# A helical minibinder against a Nitrososphaerota acylphosphatase

A phenylalanine on a loop, just ahead of a helix, marked the site on the target, an acylphosphatase from Nitrososphaerota. All structures and binding effects described here were predicted by computer, and none was measured in a laboratory.

Target sequence: MTNQRVRLFVTGRVQGVFFRQSLKAKSIQNNVFGWVKNLPDGRVECVLEGTGDNVSKLVKWAHVGPANSIVENVEIHDEEFNNEFSKFDVLY

Starting binder, 90 residues: SREEAILELVEEYFGDLKREFPISPEKERILRRIKRLILEAVRADAISLDEVAAVLGKVNAAVAAGEDLEPKLRLAERTHREGMRRKANQ

Here is the predicted structure of the unmutated complex.
Amino acid sequence: MTNQRVRLFVTGRVQGVFFRQSLKAKSIQNNVFGWVKNLPDGRVECVLEGTGDNVSKLVKWAHVGPANSIVENVEIHDEEFNNEFSKFDVLY
Amino acid sequence: SREEAILELVEEYFGDLKREFPISPEKERILRRIKRLILEAVRADAISLDEVAAVLGKVNAAVAAGEDLEPKLRLAERTHREGMRRKANQ
Repeated sequence: MTNQRVRLFVTGRVQGVFFRQSLKAKSIQNNVFGWVKNLPDGRVECVLEGTGDNVSKLVKWAHVGPANSIVENVEIHDEEFNNEFSKFDVLY
Repeated sequence: SREEAILELVEEYFGDLKREFPISPEKERILRRIKRLILEAVRADAISLDEVAAVLGKVNAAVAAGEDLEPKLRLAERTHREGMRRKANQ
């Protein structure tokens, strides 16, 4: 099992639709750690750390998003796994 | 537990909503009723995270647009009622 860290930038109708909170719930369910926040430009940014399989599940979910969202693009940046996080936070 | 985490997220979300938008006392009372219905249904394991997201997304849109919240209260009431009925039939 490889460990993975990714940074995502999610574009679309993704703020004000419970996106951050849904991502946190999905991350907790899949033992993925990190954070998520809204950006001033309307995007959502997050960092996900965990096993490659579990992180992949969250990345796939991020392309869909919660009900009432419209995800237009998910920009994915692979980063070096640092085992930096022990929980998942919504940042403000 | 995962259920407790979802409950906590709903509480935080309503807090954030009130901080982000100017909300009249009448609308705040309606939002509290919506929140109670959602929390009750989540505690009963009667609605899914997707159902919570659908309702809260529409509530957020109405608050952001300054719209009447009574239709969103009725939506939350239907969601709660239908979820509880499905759970009772399992």

In the binder's first helix, Leu9 lay against the target's Lys24 and Ala25, Tyr13 against its Phe18, and Asp16 hydrogen-bonded to its Tyr92. In helix 3, Val52, Ala53 and Leu56 gathered around target Phe18, Leu49 met target Ala25, and Asn60 hydrogen-bonded to the backbone of target Gly16.

All mutations were in the binder. Each candidate was made from and compared with the current lead, initially this starting design.

## Facing the target's loops

Tyr13Gln was predicted to be harmful. The tyrosine ring had rested against target Phe18, and with glutamine the binder could not be placed reliably. A flexible amide was probably a poor substitute for an aromatic surface.

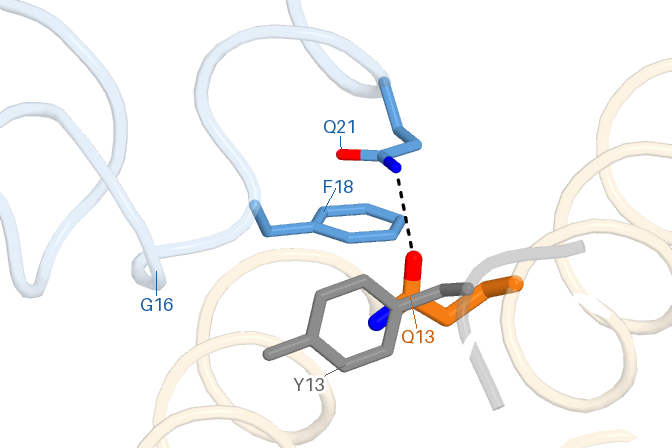
Tyr13Gln, with the old side chain in gray, the new one in orange, and the target's Gly16, Phe18 and Gln21 in blue. In every panel, a dashed line is a polar contact in that particular model; the description keeps to bonds found in a majority of the models.

Ala54Gly came out as harmless in the prediction, but offered no gain and was not kept. Alanine had only grazed target Ala67, while glycine made a backbone hydrogen bond to target Asn68. Glycine's weak preference for helices may have offset that bond.

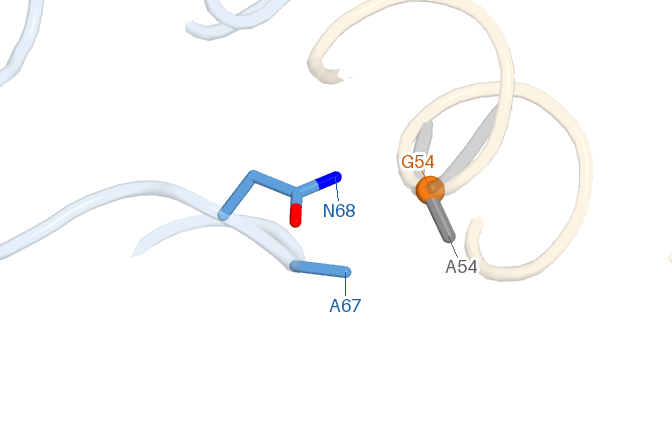
Ala54Gly beside the target's Ala67 and Asn68.

## Across from the target's helix

Leu9Pro/Leu49Lys/Asp50Ala/Ala54Gln was predicted to be very harmful. It replaced both leucines covering target Ala25, along with two residues that skimmed target Ala67, and no dependable binding arrangement emerged. Proline may also have distorted helix 1, though this candidate could not separate the four effects.

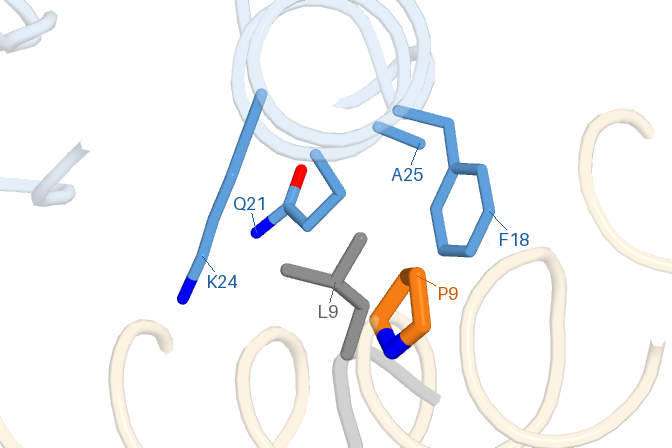
Leu9Pro with the target's Phe18, Gln21, Lys24 and Ala25.

For Leu49Asn, the predicted effect was severely harmful. Leucine had covered the methyl group of target Ala25, and with asparagine the binder's position became uncertain. A shorter, polar side chain presumably could not replace that hydrophobic contact.

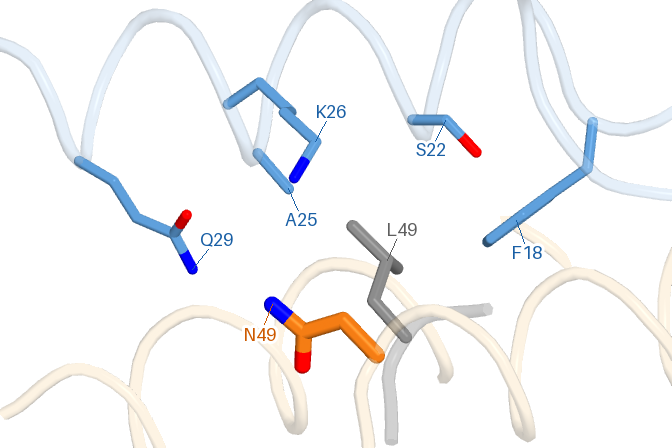
Leu49Asn among the target's Ser22, Ala25, Lys26 and Gln29.

Leu49Lys alone was also predicted to be very harmful. The leucine contact with target Ala25 again gave way to an unresolved complex. Lysine has ample length, so the two substitutions together suggested a need for nonpolar character at this position.

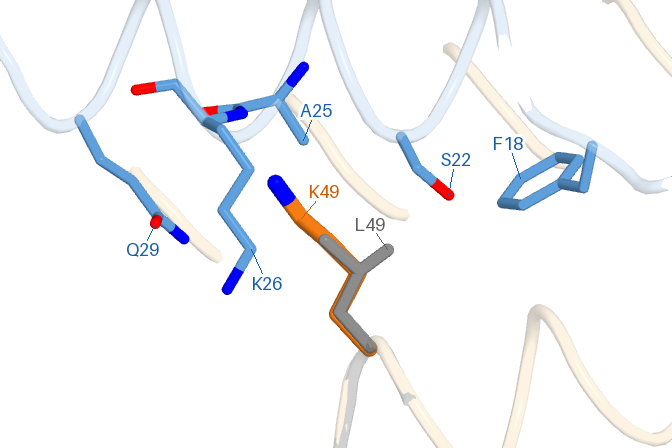
Leu49Lys laid onto the earlier design's pose, near the target's Ala25, Lys26 and Gln29.

Asp50Thr was predicted to be very helpful and became the current lead. Aspartate had scarcely reached target Ala67, whereas threonine hydrogen-bonded to target Gln29. On helix 1, binder Glu8 also gained a salt bridge to target Lys24, so the small, neutral side chain may have let the whole binder settle more favorably.

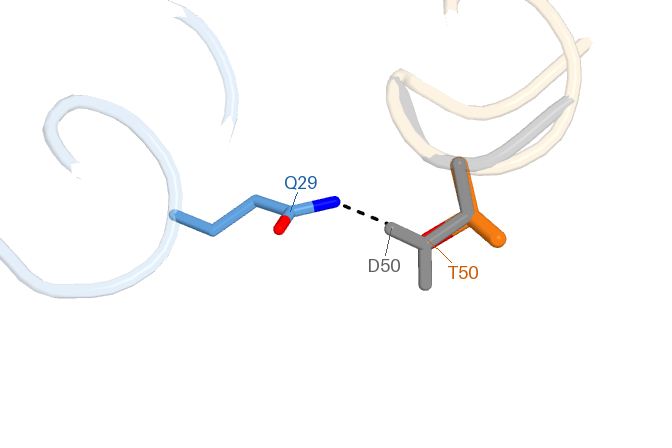
Asp50Thr and the target's Gln29, with the old binder laid onto the new pose.

## Around the target's Phe18

Ala53Val, computed to be strongly helpful, was carried forward too. Both side chains made only glancing contact with the target's Phe18 and Ala25, and the hydrogen bond from binder Thr50 to target Gln29 disappeared. Extra nonpolar bulk might have suited this hydrophobic patch, but the contacts did not explain so large a gain.

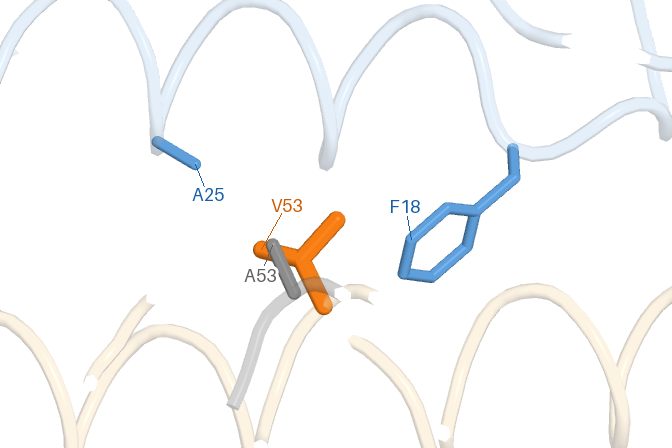
Ala53Val with the target's Phe18 and Ala25.

The prediction for Val52Ile was harmful. Valine no longer touched the target consistently in the current lead, and neither did isoleucine. Binder Glu12 ceased to sit near the like-charged target Asp89, normally a welcome change, so the contacts left this result unexplained.

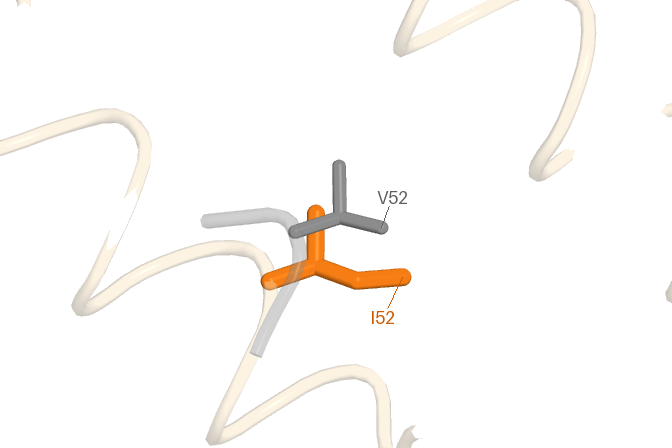
Val52Ile, with no target residue close enough to be drawn.

Tyr13Phe/Val52Ile/Lys72Leu/Glu77Arg was predicted to be helpful, and all four mutations entered the current lead. Phenylalanine kept the ring contact with target Phe18 but gave up tyrosine's contact with target Gln21. Binder Val53 now sat against target Phe18, and binder Glu12 met target Val90 and no longer lay close to target Asp89. Position 52, and positions 72 and 77 on helix 4, made no lasting target contact before or after. No single mutation could be credited, and Val52Ile alone had been unfavorable.

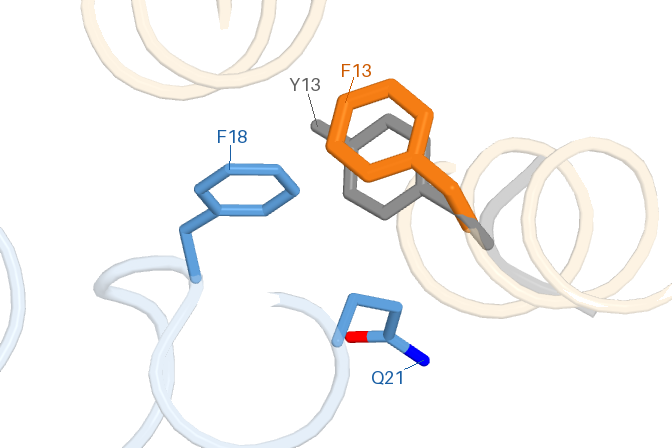
Tyr13Phe beside the target's Phe18 and Gln21.

Leu56Phe was modelled as harmful. Either side chain lay against target Phe18, and binder Glu12 gained packing against target Lys24. The contacts showed no clear cause, although a rigid ring may have fitted this spot less well than leucine.

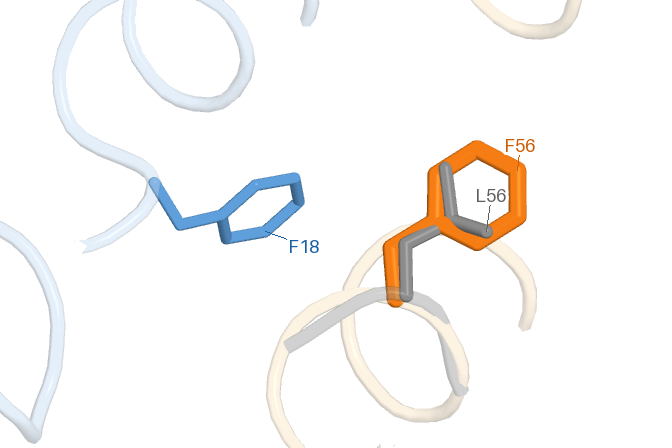
Leu56Phe next to the target's Phe18.

## Along the binder's first helix

Leu9Phe was predicted to be very harmful. Leucine had nestled against the target's Gln21, Lys24 and Ala25, and phenylalanine reached these plus its Ile28. However, binder Arg2 lost its own contact with that isoleucine, and binder Glu8 lost its salt bridge to target Lys24, along with its proximity to target Asp89. The larger ring probably displaced the start of helix 1.

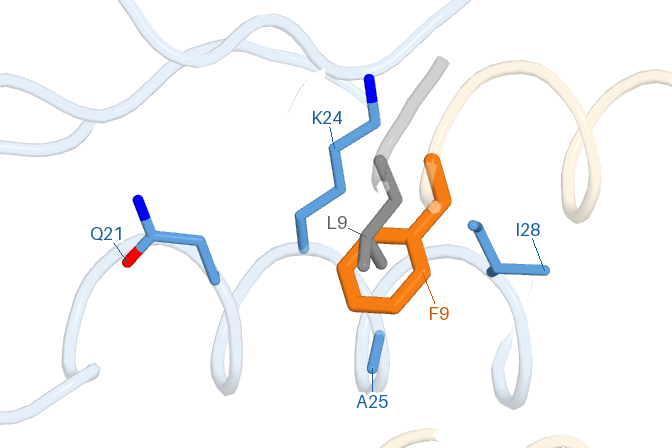
Leu9Phe among the target's Gln21, Lys24, Ala25 and Ile28.

With Leu9Trp, the computed effect was again strongly harmful. Tryptophan retained leucine's partners, reached target Ile28 and hydrogen-bonded to both the backbone and side chain of target Gln21, which binder Phe13 now touched as well. Yet binder Arg2 and Glu8 lost the same contacts as with phenylalanine. Both aromatics seemed too bulky, gaining local contacts at their neighbors' expense.

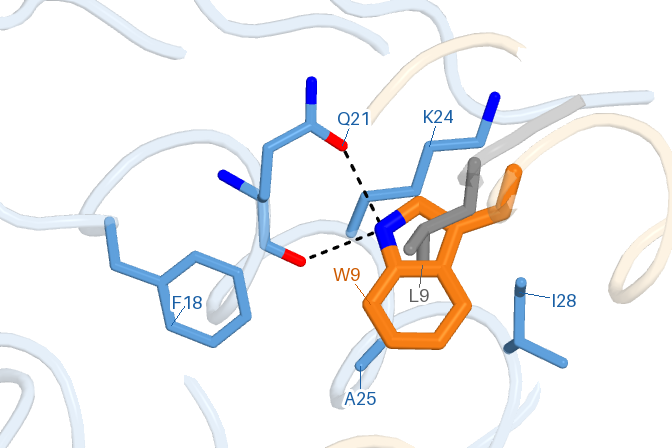
Leu9Trp with the target's Phe18, Gln21, Lys24, Ala25 and Ile28.

Asp16Phe was predicted to be severely harmful. Aspartate had formed a salt bridge with the target's Arg20 and hydrogen bonds with its Gln21 and Tyr92. Phenylalanine lay against the target's Val90 and Tyr92 but could make none of those polar bonds, which likely accounted for much of the damage. Binder Glu12 also lost its packing with target Val90, as did binder Val53 with target Phe18.

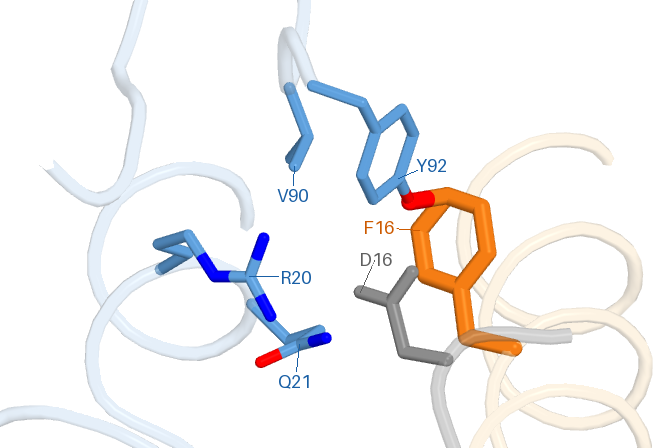
Asp16Phe near the target's Arg20, Gln21, Val90 and Tyr92.

Glu8Arg/Glu12Arg/Phe13Tyr/Arg19Val was very harmful by prediction, yielding no trustworthy model of the complex. Both glutamates had formed salt bridges with target Lys24, so the arginines plausibly turned attraction into repulsion. Tyrosine at position 13 had contacted target Phe18 in earlier leads, and binder Arg19 had only brushed target Tyr92. The charge reversals were therefore the likelier cause, though neither was tested alone.

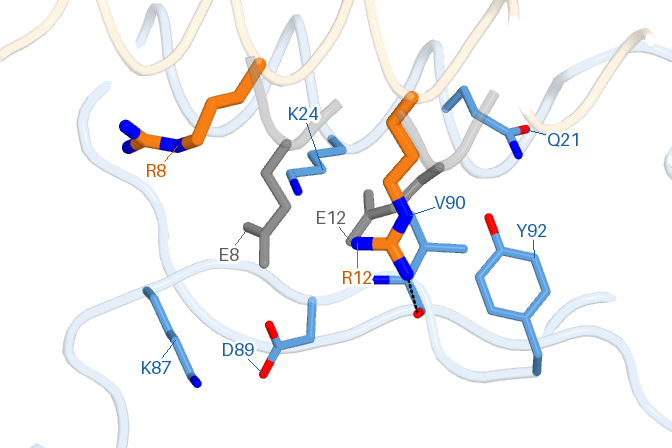
Glu12Arg and Glu8Arg with the target's Lys24, Lys87, Asp89 and Val90.

Ala5Ile/Leu9Asp/Leu49Asn/Gly57Leu was predicted to be highly harmful, and the binder found no well-defined position. Its Ala5, Leu9 and Leu49 had together covered the target's Ala25 and Ile28, while its Gly57 had lightly touched the target's Phe18 and Asn68. Polar replacements for both leucines probably undid the hydrophobic center of the interface, consistent with the result for Leu49Asn alone in the starting design.

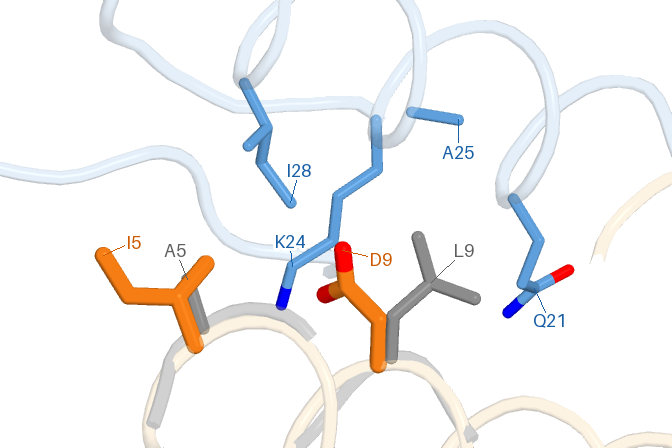
Leu9Asp and Ala5Ile laid onto the earlier design's pose, with the target's Gln21, Lys24, Ala25 and Ile28.

For Ile6Thr/Leu9Val/Glu12Tyr/Glu20Lys, the prediction was very harmful, with no convincing bound arrangement. The mutations removed the acids that had paired with the target's Lys24 and Arg20 and put a positive charge in place of the latter's partner. Valine also shortened the side chain facing target Ala25, while binder Ile6 had hardly touched target Ile28. Lost charge pairing and looser packing could both have contributed.

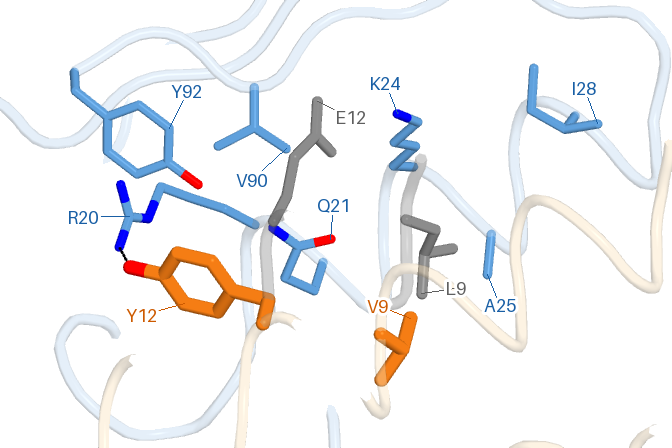
Glu12Tyr and Leu9Val with the target's Arg20, Lys24, Ala25 and Val90.

## The whole interface

The best design overall carried Tyr13Phe/Asp50Thr/Val52Ile/Ala53Val/Lys72Leu/Glu77Arg. It was predicted to be far better than the start, and its interface was modelled with confidence.

Final binder: SREEAILELVEEFFGDLKREFPISPEKERILRRIKRLILEAVRADAISLTEIVAVLGKVNAAVAAGEDLEPLLRLARRTHREGMRRKANQ

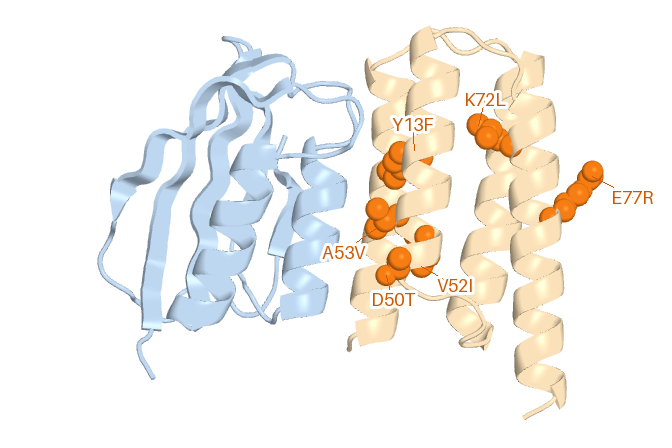
The final complex, with the target in pale blue, the binder in pale orange, and side chains that differ from the start as orange spheres.

The predictions favored a binder with a closely fitted hydrophobic center. Leucines at binder positions 9 and 49 covered the target helix around Ala25. An aromatic ring at 13, valine at 53 and leucine at 56 surrounded target Phe18. Threonine was preferred to aspartate at 50, although its hydrogen bond did not persist.

They also favored acidic side chains along helix 1, with Glu8 and Glu12 opposite target Lys24, and Asp16 and Glu20 opposite target Arg20. Of these, only Asp16, which also bonded to the target's Gln21 and Tyr92, was tested individually.

The changes predicted to be worth avoiding were polar residues at binder position 49, glutamine at 13, aromatic bulk at 9, 16 or 56, and probably positive charges in place of those acids. Added contacts did not compensate when established packing and salt bridges were lost.